Target, the CipC-like antibiotic response protein: MAWGWEESEHAHREVYNGEQHHEGKFSHEFAAGAASFAAMKAYEDYERKEGKPVSHAFAKELIAGIVGGEVDKLAETKGMDWFDREKAHRHAKQNAEHMYEERYERRNY

Starting nanobody, numbered sequentially along the chain rather than by an antibody scheme: QVQLVETGGGLVQPGGSLRLSCAASGFSFDLYPMGWARQVPGKGLEWVSYIFNEGNAHYQSSVKGRFTISRDNAKSTVYLQMNSLKPEDTAVYYCARSYVVITGSHPGVSANYWGQGTQVTVSS

Predicted structure:
């Protein structure tokens, strides 16, 4: 399942704003959305400062590398019991790739 | 538990070749960039090469053209083929599980797990 920018931003806000943290659990899909949004924000801040990477393929590889760090941060701050780390990581990578394509490849007609 | 086990180090004459291997376990190998760093005697730790999930590789300028990093995701193994070895390549080589960090004006590669290292000595 791939999420767009709006859904991923919502998941990021829910994870970090804390109102649903009473039980301390999120689905791996919510964790993936939050991590993918954080990774895309980091990439966009970099791109704004430094200019576009040489290719879309390289940009997506950078983003995939950032996603791993973001999923690990979530797991460290809330523990492994919060979500399935491997499923969240795979979904976050796929989601971030879709977000990139939506903003930088498919919409650029 | 994340484990990275390096093999393939040893003593070799200048101009020789070695192939390092790093067997990884305890995590989904295909999701992470992997890399090799080295600690040269009397110097700090420095990145040698890293390889992204799908095979794009990067090299420090001093080894480019002589070293080749590769990965086999099916075997959860990353390799470093080292050719035309020089005495200055003498170091302990460490395998690393990596991620990309953009915390300033440029991307960096960082590691959150390291192997125990394998000694490479290039000497007559």

Every structure and every shift in binding described here is computed, and none has been measured.

## Candidate 1: P33A

Problem: Is the binder's predicted affinity for the target lower or higher after P33A, in its first binding loop, CDR1?

Solution: Lower. The binder's P33 rests against target G65, and with alanine there the complex can no longer be placed with confidence. Glycine leaves a helix surface exposed, and proline probably both covers that spot and stiffens its own loop. The starting design remains the incumbent, the best so far.

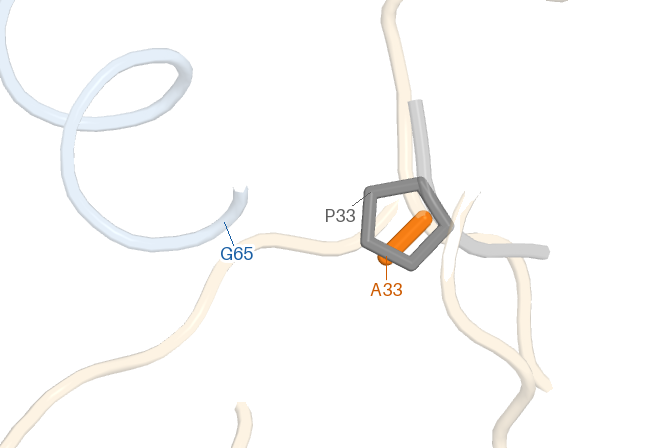
P33A beside target G65, with the old side chain in gray, the new one in orange and the target in blue. Here and below, any dashes link polar atoms that lie close in one sampled model; the text counts only contacts that most of the models share.

## Candidate 2: V100L

Problem: Is this binder improved by V100L, in CDR3?

Solution: It appears not; predicted binding worsens. V100 lies against target G65 and I66, and its backbone forms a hydrogen bond with the backbone of G65. The leucine variant gives no reliable structure, so we can only infer that a longer side chain fits poorly where two backbones come so close. We keep valine.

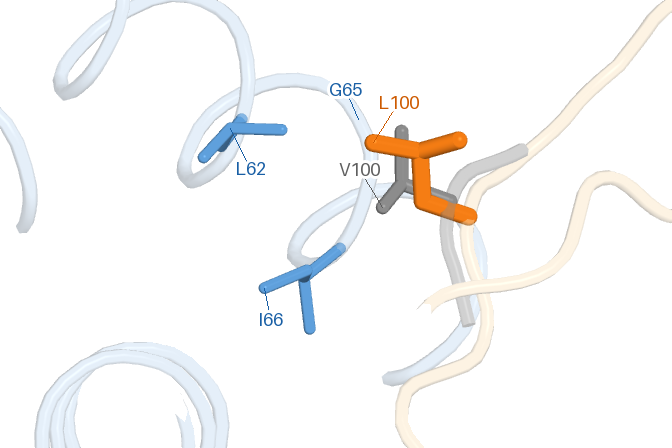
V100L with target L62, G65 and I66.

## Candidate 3: S105G

Problem: A basic question, but what does S105G, in CDR3, do to affinity for the target?

Solution: It raises predicted affinity greatly. Serine only grazes target Y46 and E50, and glycine is just as lightly in touch with those two and with D45 and K49. The clearer differences lie elsewhere. Binder I102 gains contact with target A42, and binder H106 forms a hydrogen bond to target E50, while binder F52 and H58 lose contact with target L62 and F58, respectively.

Glycine allows backbone angles that other residues disfavor, so it may let the loop settle with its neighbors better placed. This candidate becomes the incumbent.

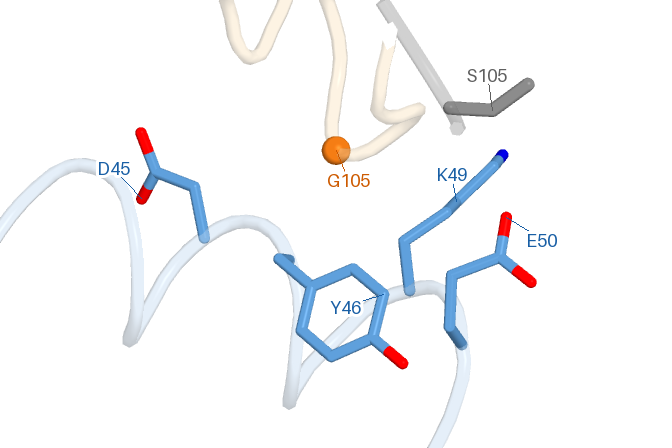
S105G with target D45, Y46, K49 and E50.

## Candidate 4: N56S and I102V

Problem: Does binding survive N56S in CDR2 and I102V in CDR3 intact?

Solution: Yes, and it is predicted to improve. N56 makes a hydrogen bond to target E61; S56 keeps such a bond, adds another through its backbone and lies against target F58. V102 touches the same target residues as isoleucine does: A42, Y46 and I66. Meanwhile, binder F52 picks up target F58 and L62, and the backbone of binder E54 bonds to E61.

The shorter serine may let CDR2 sit more closely around the glutamate, but the changes arrive together and we cannot divide the credit. Both go into the new incumbent.

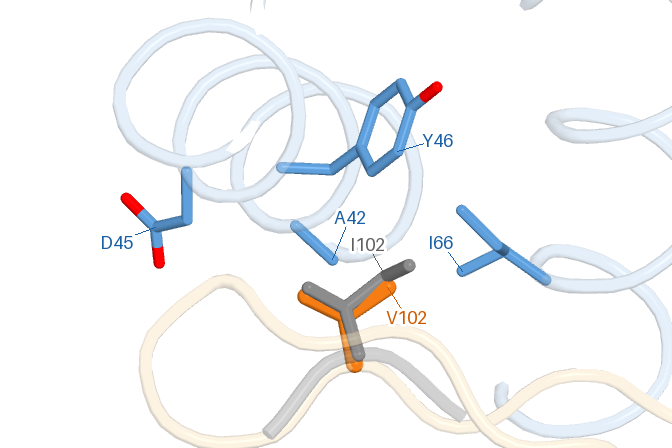
I102V with target A42, D45, Y46 and I66.

## Candidate 5: S98T

Problem: Does S98T, in CDR3, strengthen binding to the target?

Solution: No, computed binding stays about the same. Neither serine nor threonine makes lasting contact with the target, so the added methyl group seems to have little to gain or disturb. The incumbent keeps S98.

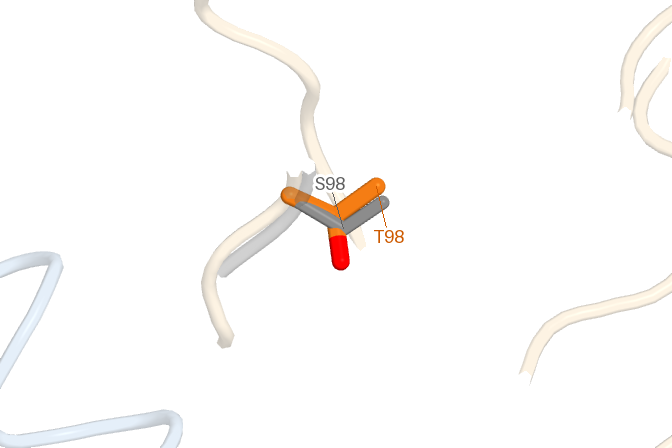
S98T, with no target residue near enough to be drawn.

## Candidate 6: V100Y

Problem: Is modelled affinity lower or higher after V100Y?

Solution: Much lower. In the incumbent, V100 nestles against target L62, G65 and I66 while holding its backbone hydrogen bond to G65. With tyrosine, no dependable arrangement of the complex emerges. A large aromatic ring probably cannot be housed where even leucine is unfavorable. The incumbent stands.

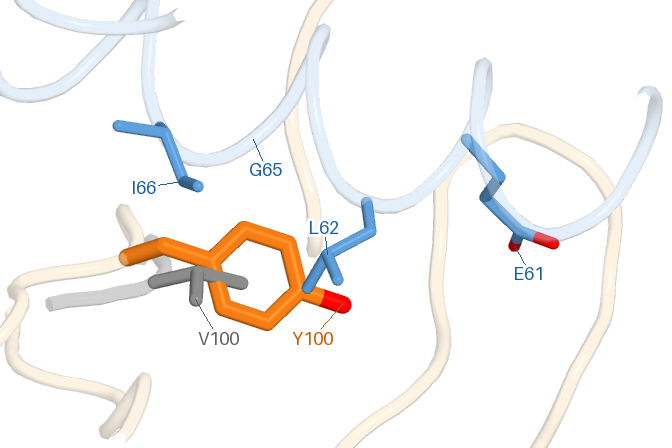
V100Y with target E61, L62, G65 and I66.

## Candidate 7: S28Q

Problem: What does S28Q, in CDR1, do to affinity for the target?

Solution: It reduces predicted affinity. S28 makes hydrogen bonds to target E86 through both its backbone and its hydroxyl. Glutamine bonds to target R90 instead, and R90 loses its salt bridge with binder D30 and its contact with binder L31. The new hydrogen bond apparently fails to pay for what it displaces, and serine stays.

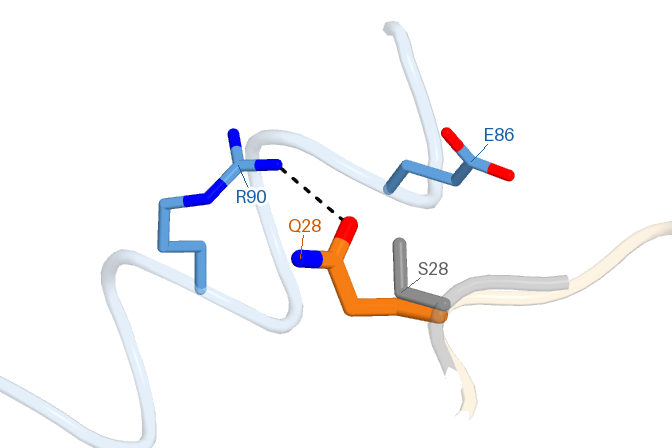
S28Q with target E86 and R90.

## Candidate 8: E54A and G104M

Problem: Does binding come through E54A in CDR2 and G104M in CDR3 intact?

Solution: Yes, it is predicted to be essentially unchanged. Like glutamate, A54 touches target E61 and bonds to it through the backbone, which needs no particular side chain. Binder position 104 only brushes target K49, whether it holds glycine or methionine. With no gain on offer, neither change is carried forward.

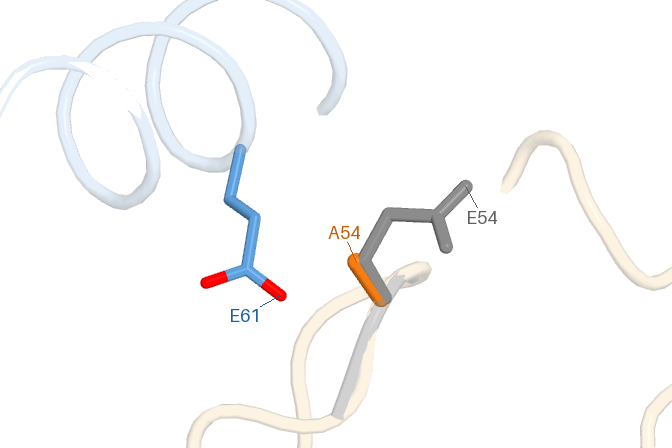
E54A beside target E61.

## Candidate 9: V100Y and P107K

Problem: Does pairing V100Y with P107K, also in CDR3, strengthen binding?

Solution: No, predicted binding gets far weaker. The incumbent sets V100 against target L62, G65 and I66, and P107 against the ring of target Y46; the variant cannot be positioned reliably. V100Y alone already brings a large loss, so we learn that lysine does not rescue it, but little about P107K itself. Both are set aside.

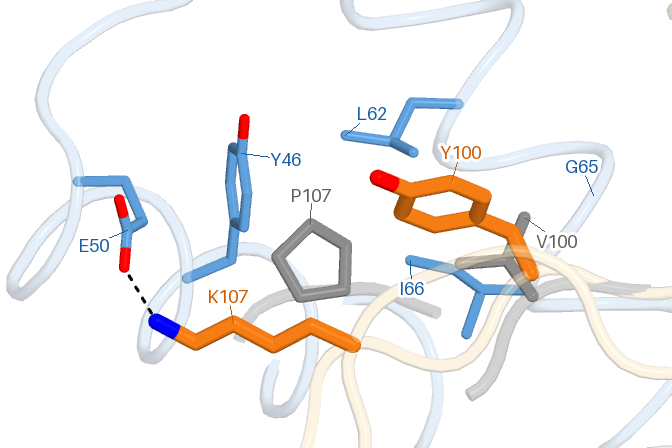
V100Y and P107K with target Y46, E50, L62, G65 and I66.

## Candidate 10: F52R

Problem: Does F52R, in CDR2, tighten the binder's hold on the target?

Solution: No, modelled binding weakens sharply. F52 lies across target F58, E61 and L62, a largely nonpolar patch apart from the glutamate's tip. Arginine could in principle pair with E61, but no trustworthy complex is obtained. The likely cost is replacing a hydrophobic ring with a charge that prefers water. We keep F52.

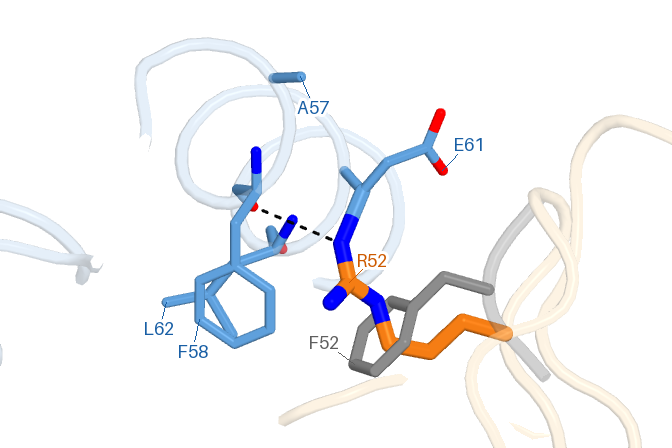
F52R with target A57, F58, E61 and L62.

## Candidate 11: S56Y and R97H

Problem: Is predicted affinity lower or higher after S56Y in CDR2 and R97H in CDR3?

Solution: Lower. Y56 touches target F58 and E61 and retains the backbone bond to E61, but serine's side-chain bond is gone. H97 gives up arginine's salt bridge with target D72, and binder N112 loses its hydrogen bond to D72 as well. Binder N53 does gain a backbone bond to E61.

Histidine is shorter than arginine and mostly uncharged, which could explain the lost bridge, though either change may contribute to the decline. Neither is kept.

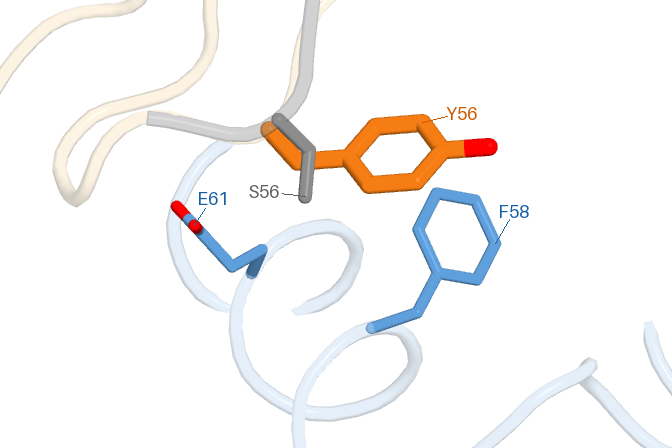
S56Y with target F58 and E61.

## Candidate 12: S28A

Problem: Is this binder improved by S28A?

Solution: It appears not; predicted binding hardly moves. Alanine loses serine's hydrogen bonds to target E86 but still rests against it. Those bonds therefore seem dispensable, which suggests that the trouble with glutamine here lies in disturbing the contacts around target R90. The incumbent retains S28.

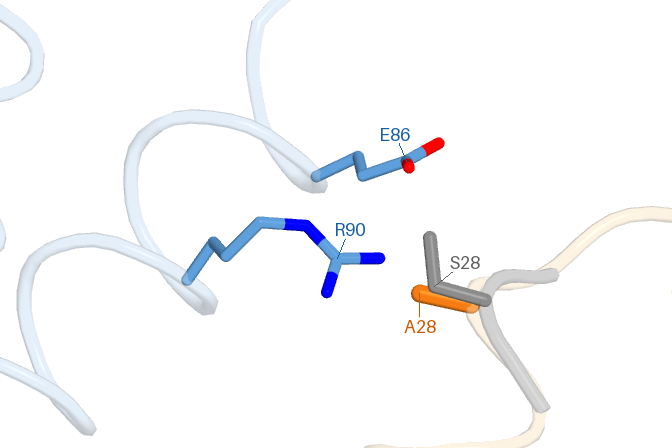
S28A with target E86 and R90.

## Candidate 13: L31Y and N112Y

Problem: Put simply, what do L31Y in CDR1 and N112Y in CDR3 do to affinity?

Solution: They reduce computed affinity severely. In the incumbent, L31 lies against target H89, R90 and K93, and N112 makes a hydrogen bond to target D72. Tyrosine might crowd either site, but the variant's structure is too uncertain to show this, and neither change is tested alone. The incumbent stays.

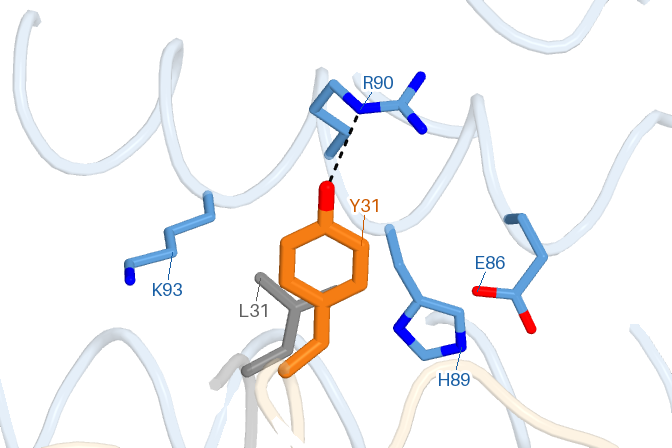
L31Y with target E86, H89, R90 and K93.

## Candidate 14: L31N and P33S

Problem: Does binding survive L31N and P33S, both in CDR1, intact?

Solution: No, it is predicted to weaken greatly. Leucine suits the ring of target H89 and the hydrocarbon stems of R90 and K93, while proline covers target G65. With polar residues at both positions, no convincing complex is found. Lost nonpolar contact is a plausible cause, although we cannot say how much each change costs. Both are dropped.

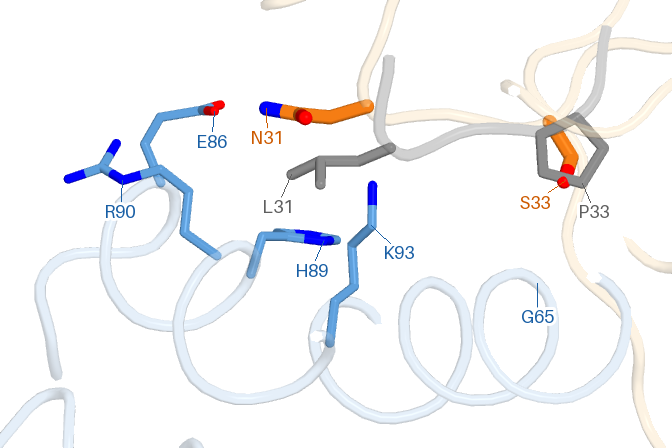
L31N and P33S with target G65, E86, H89, R90 and K93.

## Candidate 15: G55R

Problem: Does G55R, in CDR2, strengthen binding to the target?

Solution: No, predicted binding gets weaker. G55 bonds to target E61 through its backbone. Arginine, despite its complementary charge, finds no lasting partner on the target, and binder S56 loses contact with target F58. Glycine probably permits a turn that points the backbone toward E61, and it stays in the incumbent.

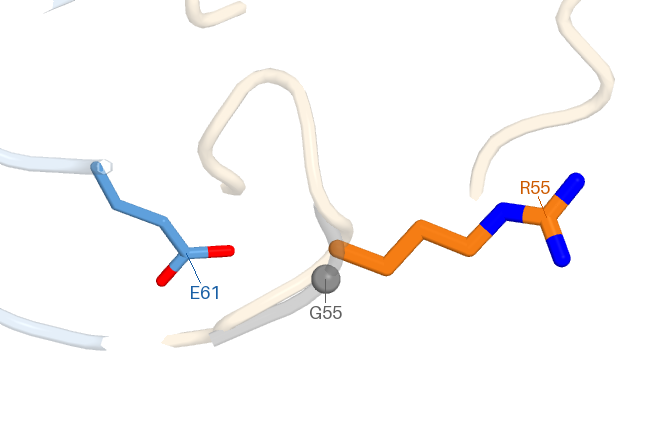
G55R beside target E61.

## Candidate 16: V100L

Problem: Is the present incumbent, with its altered CDR2 and CDR3, improved by V100L?

Solution: It appears not; modelled binding is far worse. This time leucine can be placed, and it shows the same contacts as valine: target L62, G65 and I66, including the backbone bond to G65. The contacts thus do not explain the loss. Valine's compact shape, branched next to the backbone, may simply fit with less strain. We keep it.

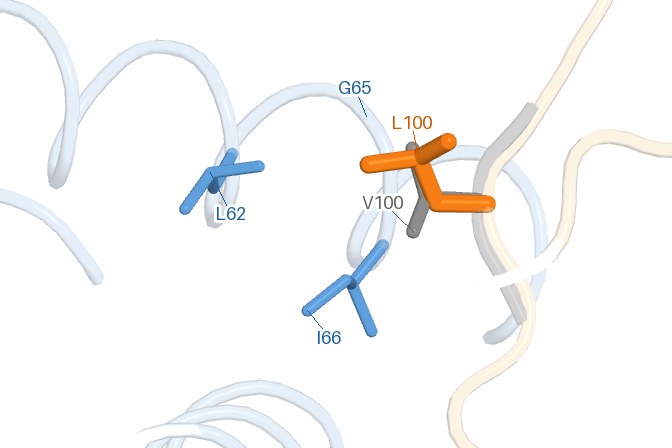
V100L with target L62, G65 and I66.

## Candidate 17: Y32R

Problem: What does Y32R, in CDR1, do to affinity for the target?

Solution: It raises predicted affinity. Tyrosine touches target H89 and makes a hydrogen bond to it. Arginine gives up that bond but stays against H89, reaches target G68 and forms a salt bridge with target D72. Its long, positively charged side chain seems well suited to an aspartate that binder R97 and N112 also engage. This candidate becomes the incumbent.

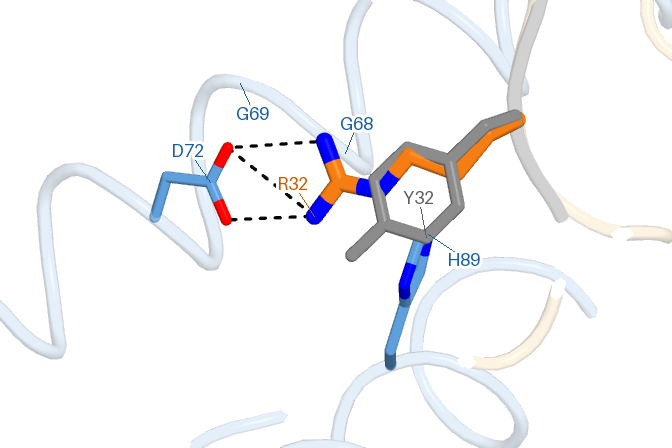
Y32R with target G68, G69, D72 and H89.

## Candidate 18: D30N and V100L

Problem: Does binding survive D30N in CDR1 together with V100L?

Solution: No, predicted binding falls steeply. Neutral asparagine loses the salt bridge between binder D30 and target R90, while L100 again keeps valine's contacts. In CDR2, F52 leaves target F58, and E54 and G55 lose their backbone bonds to target E61. Binder R32 gains a hydrogen bond to the backbone of target G68, evidently not enough to compensate.

Since V100L is unfavorable on its own in earlier candidates, the cost of D30N remains unknown. Neither change is kept.

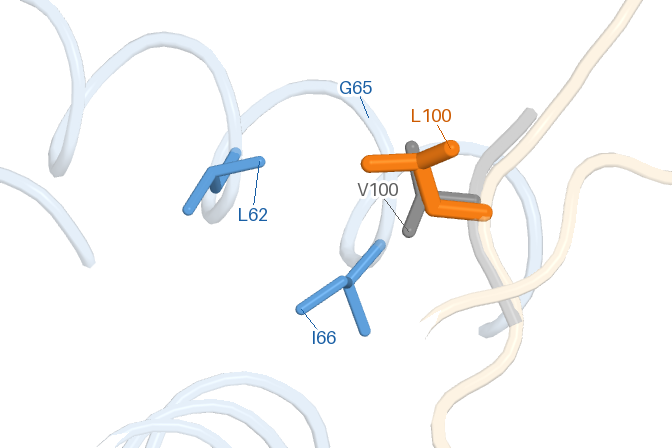
V100L with target L62, G65 and I66.

## What the target asks of a binder

The best design overall is candidate 17, which carries Y32R, N56S, I102V and S105G: QVQLVETGGGLVQPGGSLRLSCAASGFSFDLRPMGWARQVPGKGLEWVSYIFNEGSAHYQSSVKGRFTISRDNAKSTVYLQMNSLKPEDTAVYYCARSYVVVTGGHPGVSANYWGQGTQVTVSS

It is predicted to bind far better than the starting design, and its interface is modelled with confidence.

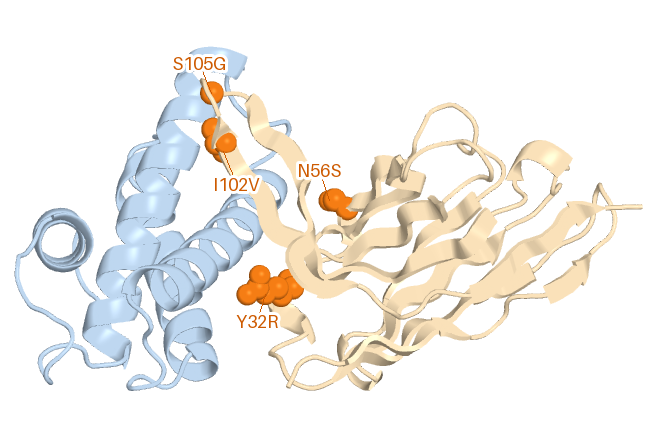
The whole final complex, with the target in pale blue, the binder in pale orange and the side chains that differ from the start as orange spheres.

The predictions favor a close, nonpolar fit over the target's glycine-rich helical surface. Binder P33 and V100 cover target G65, and binder Y99 covers G69. Position 100 prefers compact valine to either larger residue tried. Around this center, the favored design sets aromatic F52 against target F58 and L62, V102 and P107 against target Y46, and L31 against target H89, R90 and K93.

The target's charges are met in two ways. Target E61 takes hydrogen bonds from the backbone of binder residues 54 to 56, with glycine favored at 55 and a small serine at 56 in the best design. Target D72 takes side chains, those of binder R32, R97 and N112, while binder D30 pairs with target R90. Glycine is also strongly favored at binder position 105, probably because it helps place its neighbors, including H106 at target E50.

The binder appears tolerant of alanine at 28, threonine at 98 and the paired changes at 54 and 104. The predictions argue against extra bulk at 100, arginine at 52 or 55, glutamine at 28 and alanine at 33. On the less direct evidence of paired changes, they also favor leaving L31, R97 and N112 in place.